Client: What is the target, and where does the binder sit?

Consultant: It is an OmpA family protein from Hymenobacter, possibly just one domain. The site spans helices and adjoining loops, and the binder is an antibody Fv.

Client: Here is the target sequence: MLQPLTVGTTLGLDKVRFEQGSARLLSSSYPALKKLLQLLTETPSLTIELRGHTDNVGSAEKNVQLSERRVATVKAYLVRHGIAATRITGQGLGGAEPRASNEREATRQLNRRVEFRVTGR

And the starting Fv: VH: QVQLQQSGAELSKPGASVKMSCKASGYTFTSFSMHWIKQRPGQGLEWIGYIQTNGTDSEYNQNFKDKATLTADKSSSTAYMELSSLTSEDSAVYYCARMVFGLRYWGQGTTLTVSS VL: DIQLTQSPSSLAVSAGDNVTMSCKSSQSDDDDDEISYMVAWYQQKPGQSPKLLIYWDDDRSSGVPDRFTGSGSGTDFTLTISRVQVEDLAIYYCHQDDLSMTFGGGTKLEIK

Here is the predicted structure of the unmutated complex.
Amino acid sequence: MLQPLTVGTTLGLDKVRFEQGSARLLSSSYPALKKLLQLLTETPSLTIELRGHTDNVGSAEKNVQLSERRVATVKAYLVRHGIAATRITGQGLGGAEPRASNEREATRQLNRRVEFRVTGR
Amino acid sequence: QVQLQQSGAELSKPGASVKMSCKASGYTFTSFSMHWIKQRPGQGLEWIGYIQTNGTDSEYNQNFKDKATLTADKSSSTAYMELSSLTSEDSAVYYCARMVFGLRYWGQGTTLTVSS
Amino acid sequence: DIQLTQSPSSLAVSAGDNVTMSCKSSQSDDDDDEISYMVAWYQQKPGQSPKLLIYWDDDRSSGVPDRFTGSGSGTDFTLTISRVQVEDLAIYYCHQDDLSMTFGGGTKLEIK
């Protein structure tokens, strides 16, 4: 689904996948990353913040660290593929910003995500 | 109409340095990175690295970390590569290229000859 | 450290023939084979810069004839040229840009 890309718009990269317990991208992530690359290429003035999230399971400190590393991996991929590094910031938020309830797995899995937020156009 | 125009052929002595240029047009230079590739006579292609065309940061192939320095000037939309401590193994054609789903746009190449 | 091995190193065919050339990615003990679609193909004619033919899974660059097709999975990739033309005389390189920025050694195509 395409939405208007105004500053503050947040879009999910729900199909970006990582090897369990690591920041290594799985090849199944490539289509979603290609779409993001296309967007950044077509709009050269577009700047984004990558935002990594986890659910609340496990250590909050480790979840922040893991989400930070995963965001850094996505940024490095985009930069290697031609996007200027100054167009991309990132932070790992761990479980600090849930999108859905953490009380049930059906909704908890929705918190395990990477998003990008438009920060400039 | 993306174009990458490289500087002319260079003849240098061993031990010297050389700086070559790649002038970009037809796109927003500072929004994308620039890659550099080496090709020795009769041999294949070897990636050197890329430069952030907003003037900072680069990533290098390990084999070139002590050989090549990549820079960019946003006001002239020009990327530069300096090669230091030249040897005969540095004699090659050097390309700049822009990555857009592959190395899609290439300069015409700059031939460097290092003669002893 | 990913290496791309191209074969054959050279071949000569008649105009009108179909040709296939191979690019094989190396794997370390720690490599994950889910990165199977990250190869691009380049054509370099004598005295010219390389030209992107196909990026990832048969995505032909603008102006490239449809007789050029790429395919592959896992670590094995192929470029196929149907009904080879005299102007296809070139060296063909494969390239990986997701794990490393690695070129294959090239396949030289000559027309008898």

Consultant: Every structure and binding outcome here comes from computation, with nothing measured. Numbering runs sequentially along each chain. I mark binder residues heavy or light; all others belong to the target. Each round is compared with the parent sequence, the best design so far.

Client: Does the light p.Ser100Asp variant show enhanced affinity over the starting design?

Consultant: No, predicted affinity is comparable. Serine and aspartate at this CDR-L3 position both only graze target Arg80, so the added negative charge finds no steady salt bridge. The parent stays.

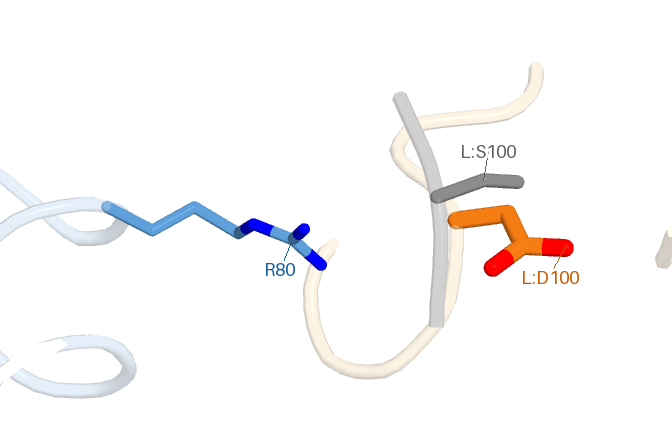
Light p.Ser100Asp beside target Arg80, with the old side chain gray, the new one orange and target residues blue. Here and below, any dashes link polar atoms that lie close in one sampled model; the text follows the consensus of the predictions, so the two can differ.

Client: With heavy p.Ser31Asp, would you call the result a stronger or weaker binder?

Consultant: Much weaker, by prediction. In CDR-H1, heavy Ser31 nestles against target Pro44 and Arg87, hydrogen-bonds to the Pro44 backbone, and uses its own backbone to bond with Ala84 and Arg87. The variant has no reliable placement. Despite the nearby arginine, aspartate probably fits poorly, being larger and unable to donate serine's side-chain hydrogen bond.

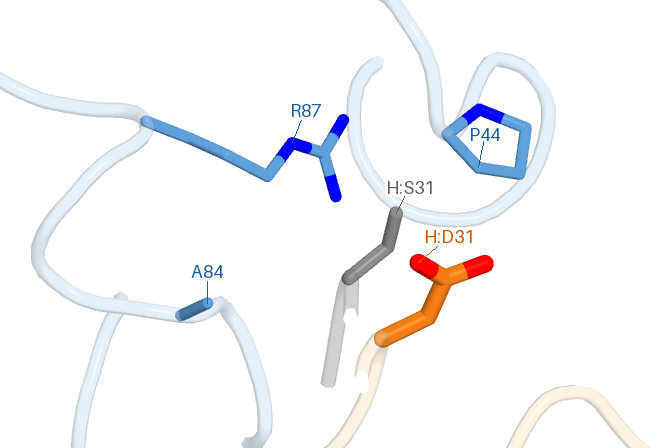
Heavy p.Ser31Asp with target Pro44, Ala84 and Arg87.

Client: Were the binder to carry heavy p.Ser31Asn/light p.Asp59Ala, how would it fare?

Consultant: Likely worse than the parent. Asparagine keeps the bonds to target Pro44 and Ala84 but loses Arg87. Alanine gives up light Asp59's faint contact with target Lys34, and heavy Phe101 leaves that lysine too. Either mutation could be responsible.

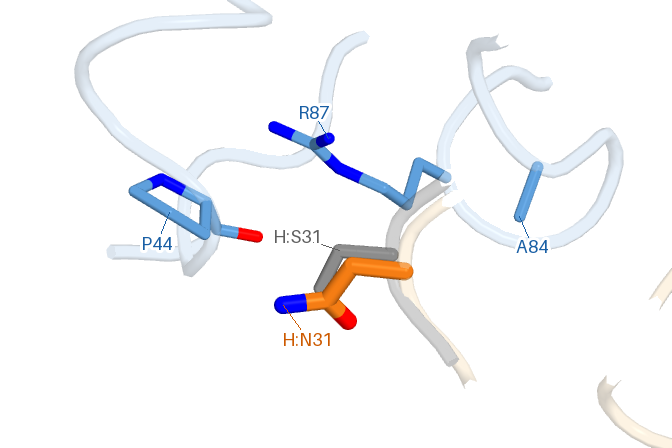
Heavy p.Ser31Asn with target Pro44, Ala84 and Arg87.

Client: In which direction does heavy p.Gln52Phe push binding?

Consultant: Downward, in the prediction. Heavy Gln52, in CDR-H2, rests against target Ala84 and Ala85 and hydrogen-bonds to the Ala85 backbone. A phenyl ring cannot make that bond and may be too bulky, though the variant's position is too uncertain to tell.

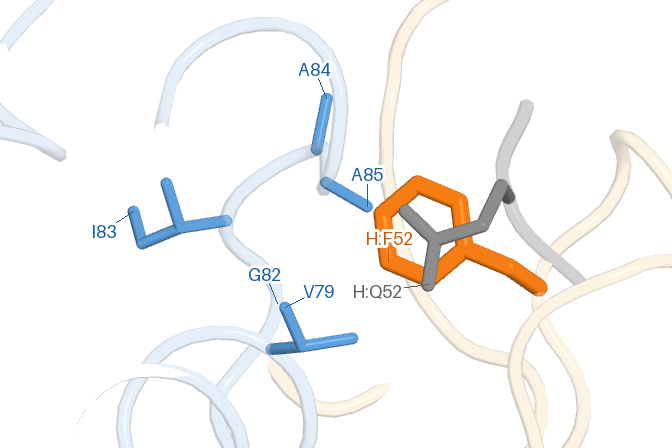
Heavy p.Gln52Phe near target Val79, Gly82, Ile83, Ala84 and Ala85.

Client: Does the heavy p.Ser31Gln/p.Phe101Glu variant retain less affinity than the parent?

Consultant: Yes, it is predicted to retain far less, and no dependable binding mode emerges. Heavy Phe101, in CDR-H3, lies across target Lys34, Leu37 and Gln38. Glutamate would put charge against that leucine, while glutamine may crowd the serine's niche. Their effects cannot be separated.

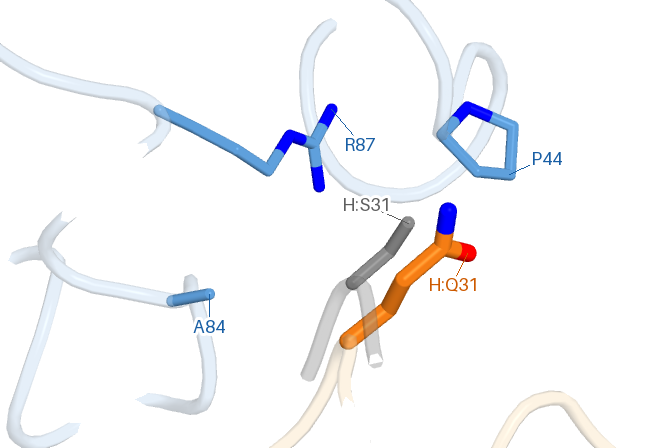
Heavy p.Ser31Gln with target Pro44, Ala84 and Arg87.

Client: What verdict would you give heavy p.Phe32Tyr/light p.Met38Ala?

Consultant: Unfavourable; predicted binding goes down. Heavy Phe32 sits among target Thr41, Pro44, Gly82 and Ile83, while light Met38 leans on target Tyr30. The pair adds a hydroxyl to one nonpolar contact and trims the other. Either might hurt, but the modelled complex is too uncertain to say which.

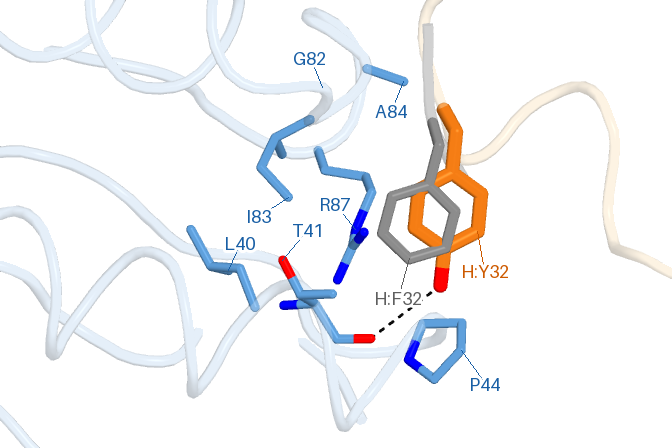
Heavy p.Phe32Tyr amid target residues including Thr41, Pro44, Gly82 and Ile83.

Client: Does heavy p.Tyr50Phe/p.Phe101Trp enhance affinity?

Consultant: No, predicted affinity is greatly diminished, with no trustworthy placement. Heavy Tyr50, which contacts target Val79 and Arg80, loses its hydroxyl, and heavy Phe101 gives way to a larger ring. Crowding near target Leu37 is plausible but unproven. Keeping both positions aromatic does not appear sufficient.

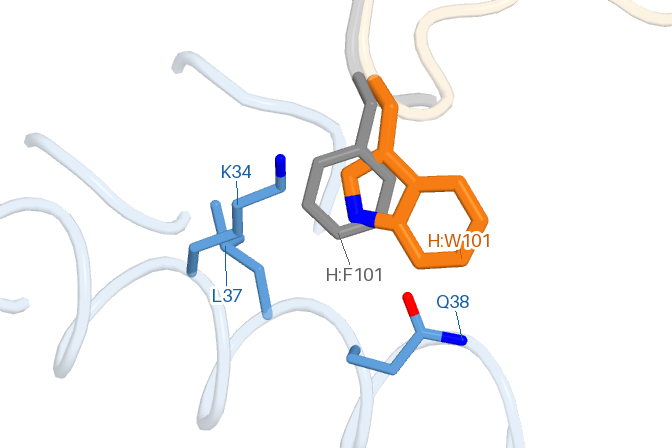
Heavy p.Phe101Trp laid onto the parent's pose, with target Lys34, Leu37 and Gln38.

Client: Would light p.Tyr37His/p.Asp97Gln make a stronger or weaker binder?

Consultant: Stronger, as modelled, so this becomes the parent sequence. Neither residue at light position 37 steadily touches the target. Light Gln97 still rests against target His81 but drops the aspartate's hydrogen bonds to it. Meanwhile, in CDR-L1, light Asp33 gains a backbone bond with target Ser27, and light Ile35 reaches target Tyr30 and Tyr77. Heavy Ser33 and Tyr50 lose some packing. The benefit may come from CDR-L1 settling differently, but neither mutation can be credited alone.

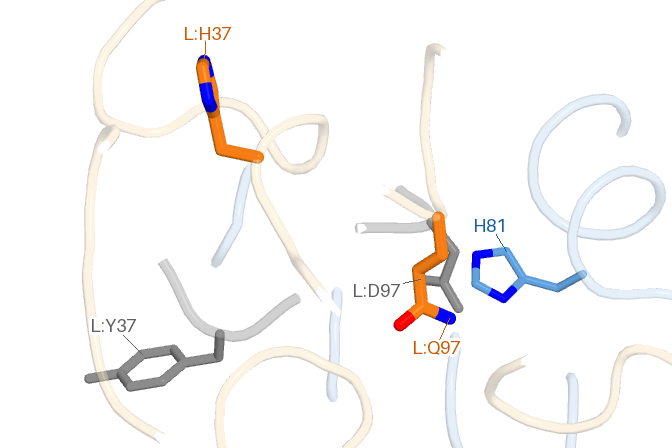
Light p.Tyr37His/p.Asp97Gln with target His81.

Client: How would heavy p.Phe32Ile/light p.Asp31Glu fare against this new parent?

Consultant: Likely far worse. Isoleucine loses the ring's contacts with target Thr41, Pro44 and Ile83, and glutamate fails to keep light Asp31's salt bridge with target Arg24. The binder shifts, taking heavy Thr28 and Ser31 off Pro44, and new bonds to target Val79 and Ile83 do not compensate. Similar chemistry seems no substitute for shape, although both mutations are suspects.

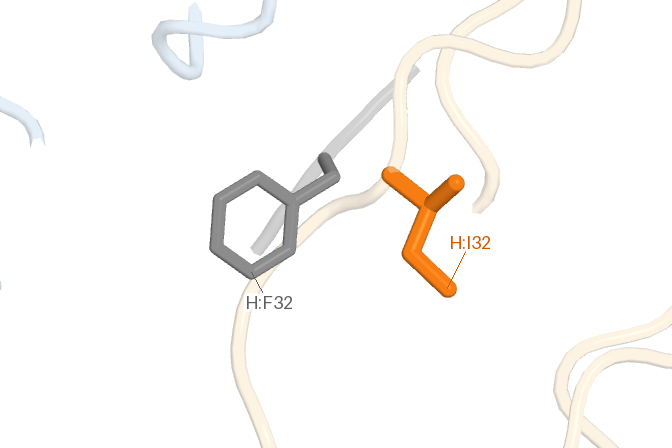
Heavy p.Phe32Ile, with the old binder laid onto the new pose and no target residue close enough to draw.

Client: Which way does heavy p.Ser31Asn/light p.Leu99Phe move binding?

Consultant: Sharply downward, by prediction. Here asparagine only brushes the target around Pro44, Ala84 and Arg87, and its heavy-chain neighbours Thr28 and Phe32 lose contacts. Light Phe99 keeps the backbone bond to target Arg80 and adds contact with Tyr77, but the Arg24 salt bridge disappears. I suspect the loosened CDR-H1, without ruling out the new ring.

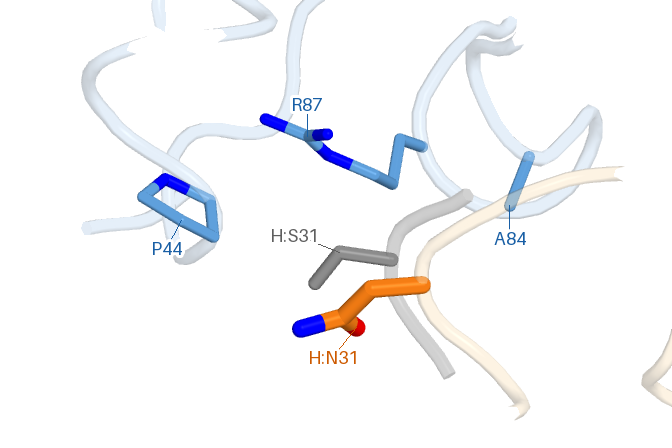
Heavy p.Ser31Asn with target Pro44, Ala84 and Arg87.

Client: Does light p.Leu99Val retain less affinity than the parent?

Consultant: No, it is expected to retain about the same. This position bonds to target Arg80 through its backbone, which valine does equally well. Light Asp31's salt bridge with target Arg24 vanishes at little apparent cost, suggesting that it is dispensable. The parent stays.

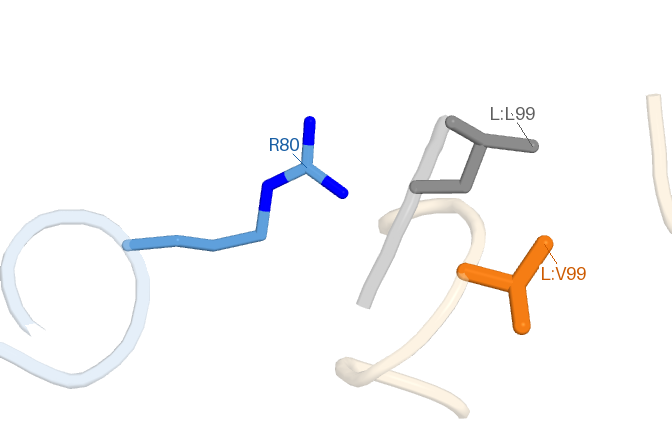
Light p.Leu99Val beside target Arg80.

Client: What is your verdict on light p.Asp98Glu?

Consultant: Neutral; predicted binding is flat. The longer acid keeps the hydrogen bond to target His81, adds a bond and packing with Tyr77, and bonds to Arg80 through its backbone. Those extra contacts bring no clear gain, perhaps because a more flexible side chain costs more to immobilize. It is not carried forward.

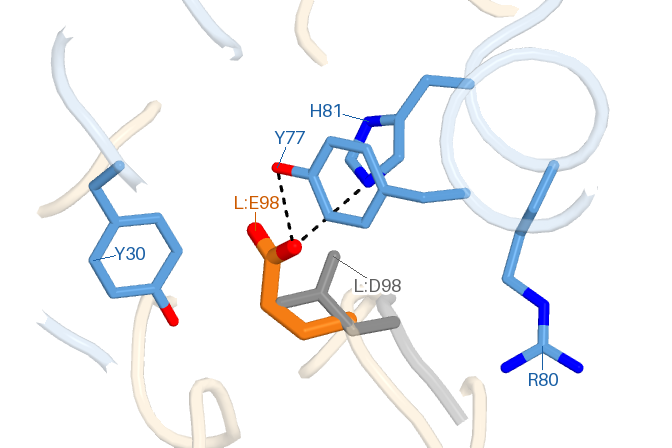
Light p.Asp98Glu with target Tyr30, Tyr77, Arg80 and His81.

Client: Does heavy p.Ser31Asp/light p.Trp56Tyr show enhanced affinity?

Consultant: No, computed affinity is much diminished, and the binder's placement is unresolved. Light Trp56, in CDR-L2, spans target Tyr30, Lys34, Leu37 and His81, and tyrosine offers less surface. But the aspartate alone already causes a large predicted drop in the starting design, so this says little about the tyrosine.

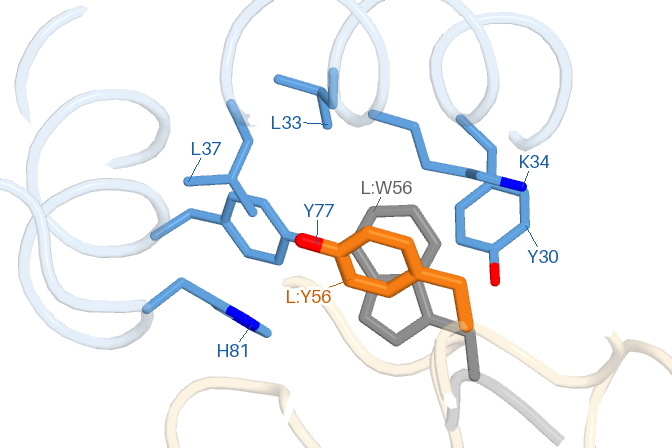
Light p.Trp56Tyr amid target residues including Tyr30, Lys34, Leu37 and His81.

Client: Would you call heavy p.Phe32Tyr/p.Met99Leu stronger or weaker?

Consultant: Weaker, as predicted. Tyrosine keeps target Thr41 and Pro44 and bonds to the Thr41 backbone, but trades Ile83 for Gly82. Leucine keeps target His81 while losing methionine's contact with Gly82. Elsewhere some packing is gained, but heavy Thr28 leaves Pro44 and light Trp56 leaves His81. These mixed changes do not single out a cause.

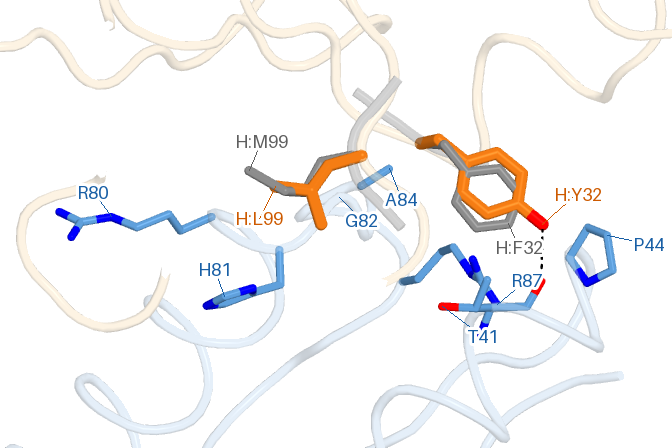
Heavy p.Phe32Tyr/p.Met99Leu with target residues including Thr41, Pro44, His81 and Gly82.

Client: Were the binder to carry light p.Asp30Ser, how would it fare?

Consultant: Likely on par with the parent, which stays. Neither residue holds a steady target contact, so this CDR-L1 charge seems to matter little here. Light Ile35 loses target Tyr77 without an evident penalty.

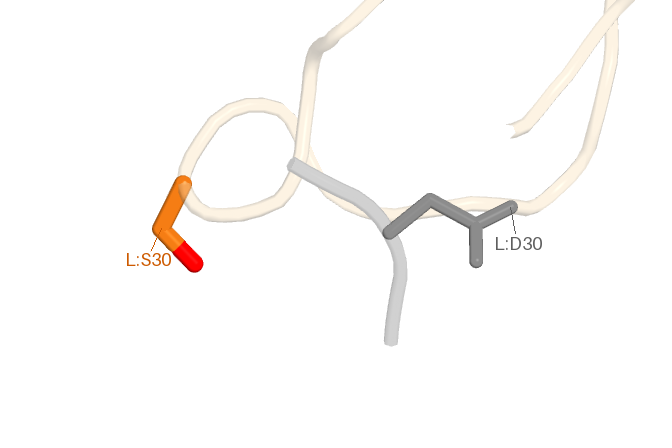
Light p.Asp30Ser, with the old binder laid onto the new pose and no target residue close enough to draw.

Client: In which direction does heavy p.Ser31Pro/light p.Asp33Ala push binding?

Consultant: Downward, according to the prediction. Proline, lacking both a hydroxyl and a backbone NH, keeps only a contact with target Ala84. Alanine loses light Asp33's backbone bonds to target Ser27. The binder shifts toward contacts with target Val79 and Arg80, while heavy Phe32 leaves Thr41 and Pro44. Both loops lose their hold, so either mutation may contribute.

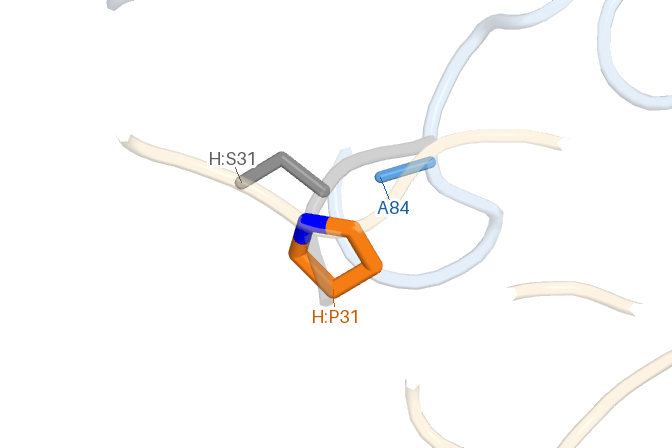
Heavy p.Ser31Pro with target Ala84, the old binder laid onto the new pose.

Client: Does heavy p.Ser33Asn retain less affinity than the parent?

Consultant: No, it is predicted to hold more, and it becomes the parent sequence. Heavy Ser33 makes just a backbone bond with target Gly82. Asparagine keeps that, fits against Gly82, and adds hydrogen bonds to the backbones of target Val79 and Ile83. Its longer amide apparently reaches backbone groups that serine misses in the parent, outweighing the lost contact between light Gln97 and target His81.

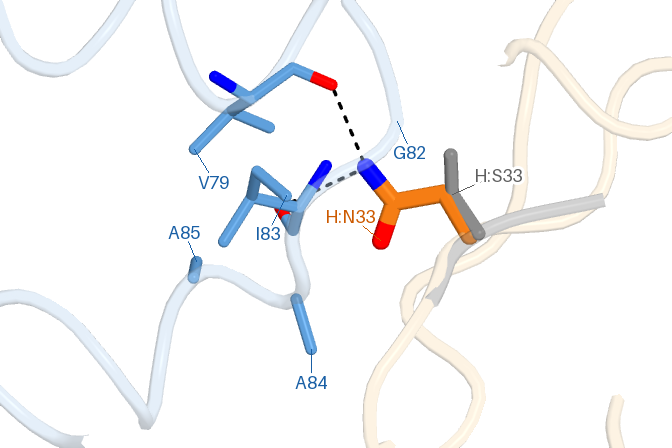
Heavy p.Ser33Asn with target Val79, Gly82, Ile83, Ala84 and Ala85.

Client: Which design is best overall?

Consultant: The one combining heavy p.Ser33Asn with light p.Tyr37His/p.Asp97Gln. It is predicted to bind far better than the start, with moderate confidence in its interface.

Its sequence is: VH: QVQLQQSGAELSKPGASVKMSCKASGYTFTSFNMHWIKQRPGQGLEWIGYIQTNGTDSEYNQNFKDKATLTADKSSSTAYMELSSLTSEDSAVYYCARMVFGLRYWGQGTTLTVSS VL: DIQLTQSPSSLAVSAGDNVTMSCKSSQSDDDDDEISHMVAWYQQKPGQSPKLLIYWDDDRSSGVPDRFTGSGSGTDFTLTISRVQVEDLAIYYCHQQDLSMTFGGGTKLEIK

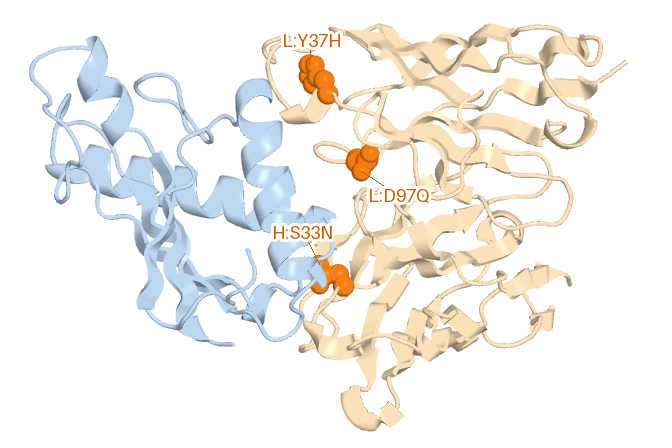
The final complex, with the target pale blue, the binder pale orange and side chains that differ from the start as orange spheres.

Client: So what does this target want from a binder?

Consultant: The predictions favor small or neutral polar side chains that hydrogen-bond to the target backbone at Pro44 and from Val79 to Ala85: heavy Ser31, Asn33 and Gln52. Every variant replacing heavy Ser31 does worse, though only aspartate is tried alone.

Around those bonds, they favor keeping the aromatic contacts: heavy Phe32 against target Thr41, Pro44 and Ile83, heavy Phe101 against Lys34, Leu37 and Gln38, heavy Tyr50 against Val79, and light Trp56 against Tyr30. That evidence is softer, since it comes from paired mutations.

The light chain does best with the His37 and Gln97 pair. Either acid serves at light position 98, facing target His81, and leucine or valine at 99. Heavy Glu59 pairs with target Arg80 but is untested. Avoid aspartate at heavy position 31 and phenylalanine at heavy 52, and do not expect an acid to help simply because a target arginine is nearby.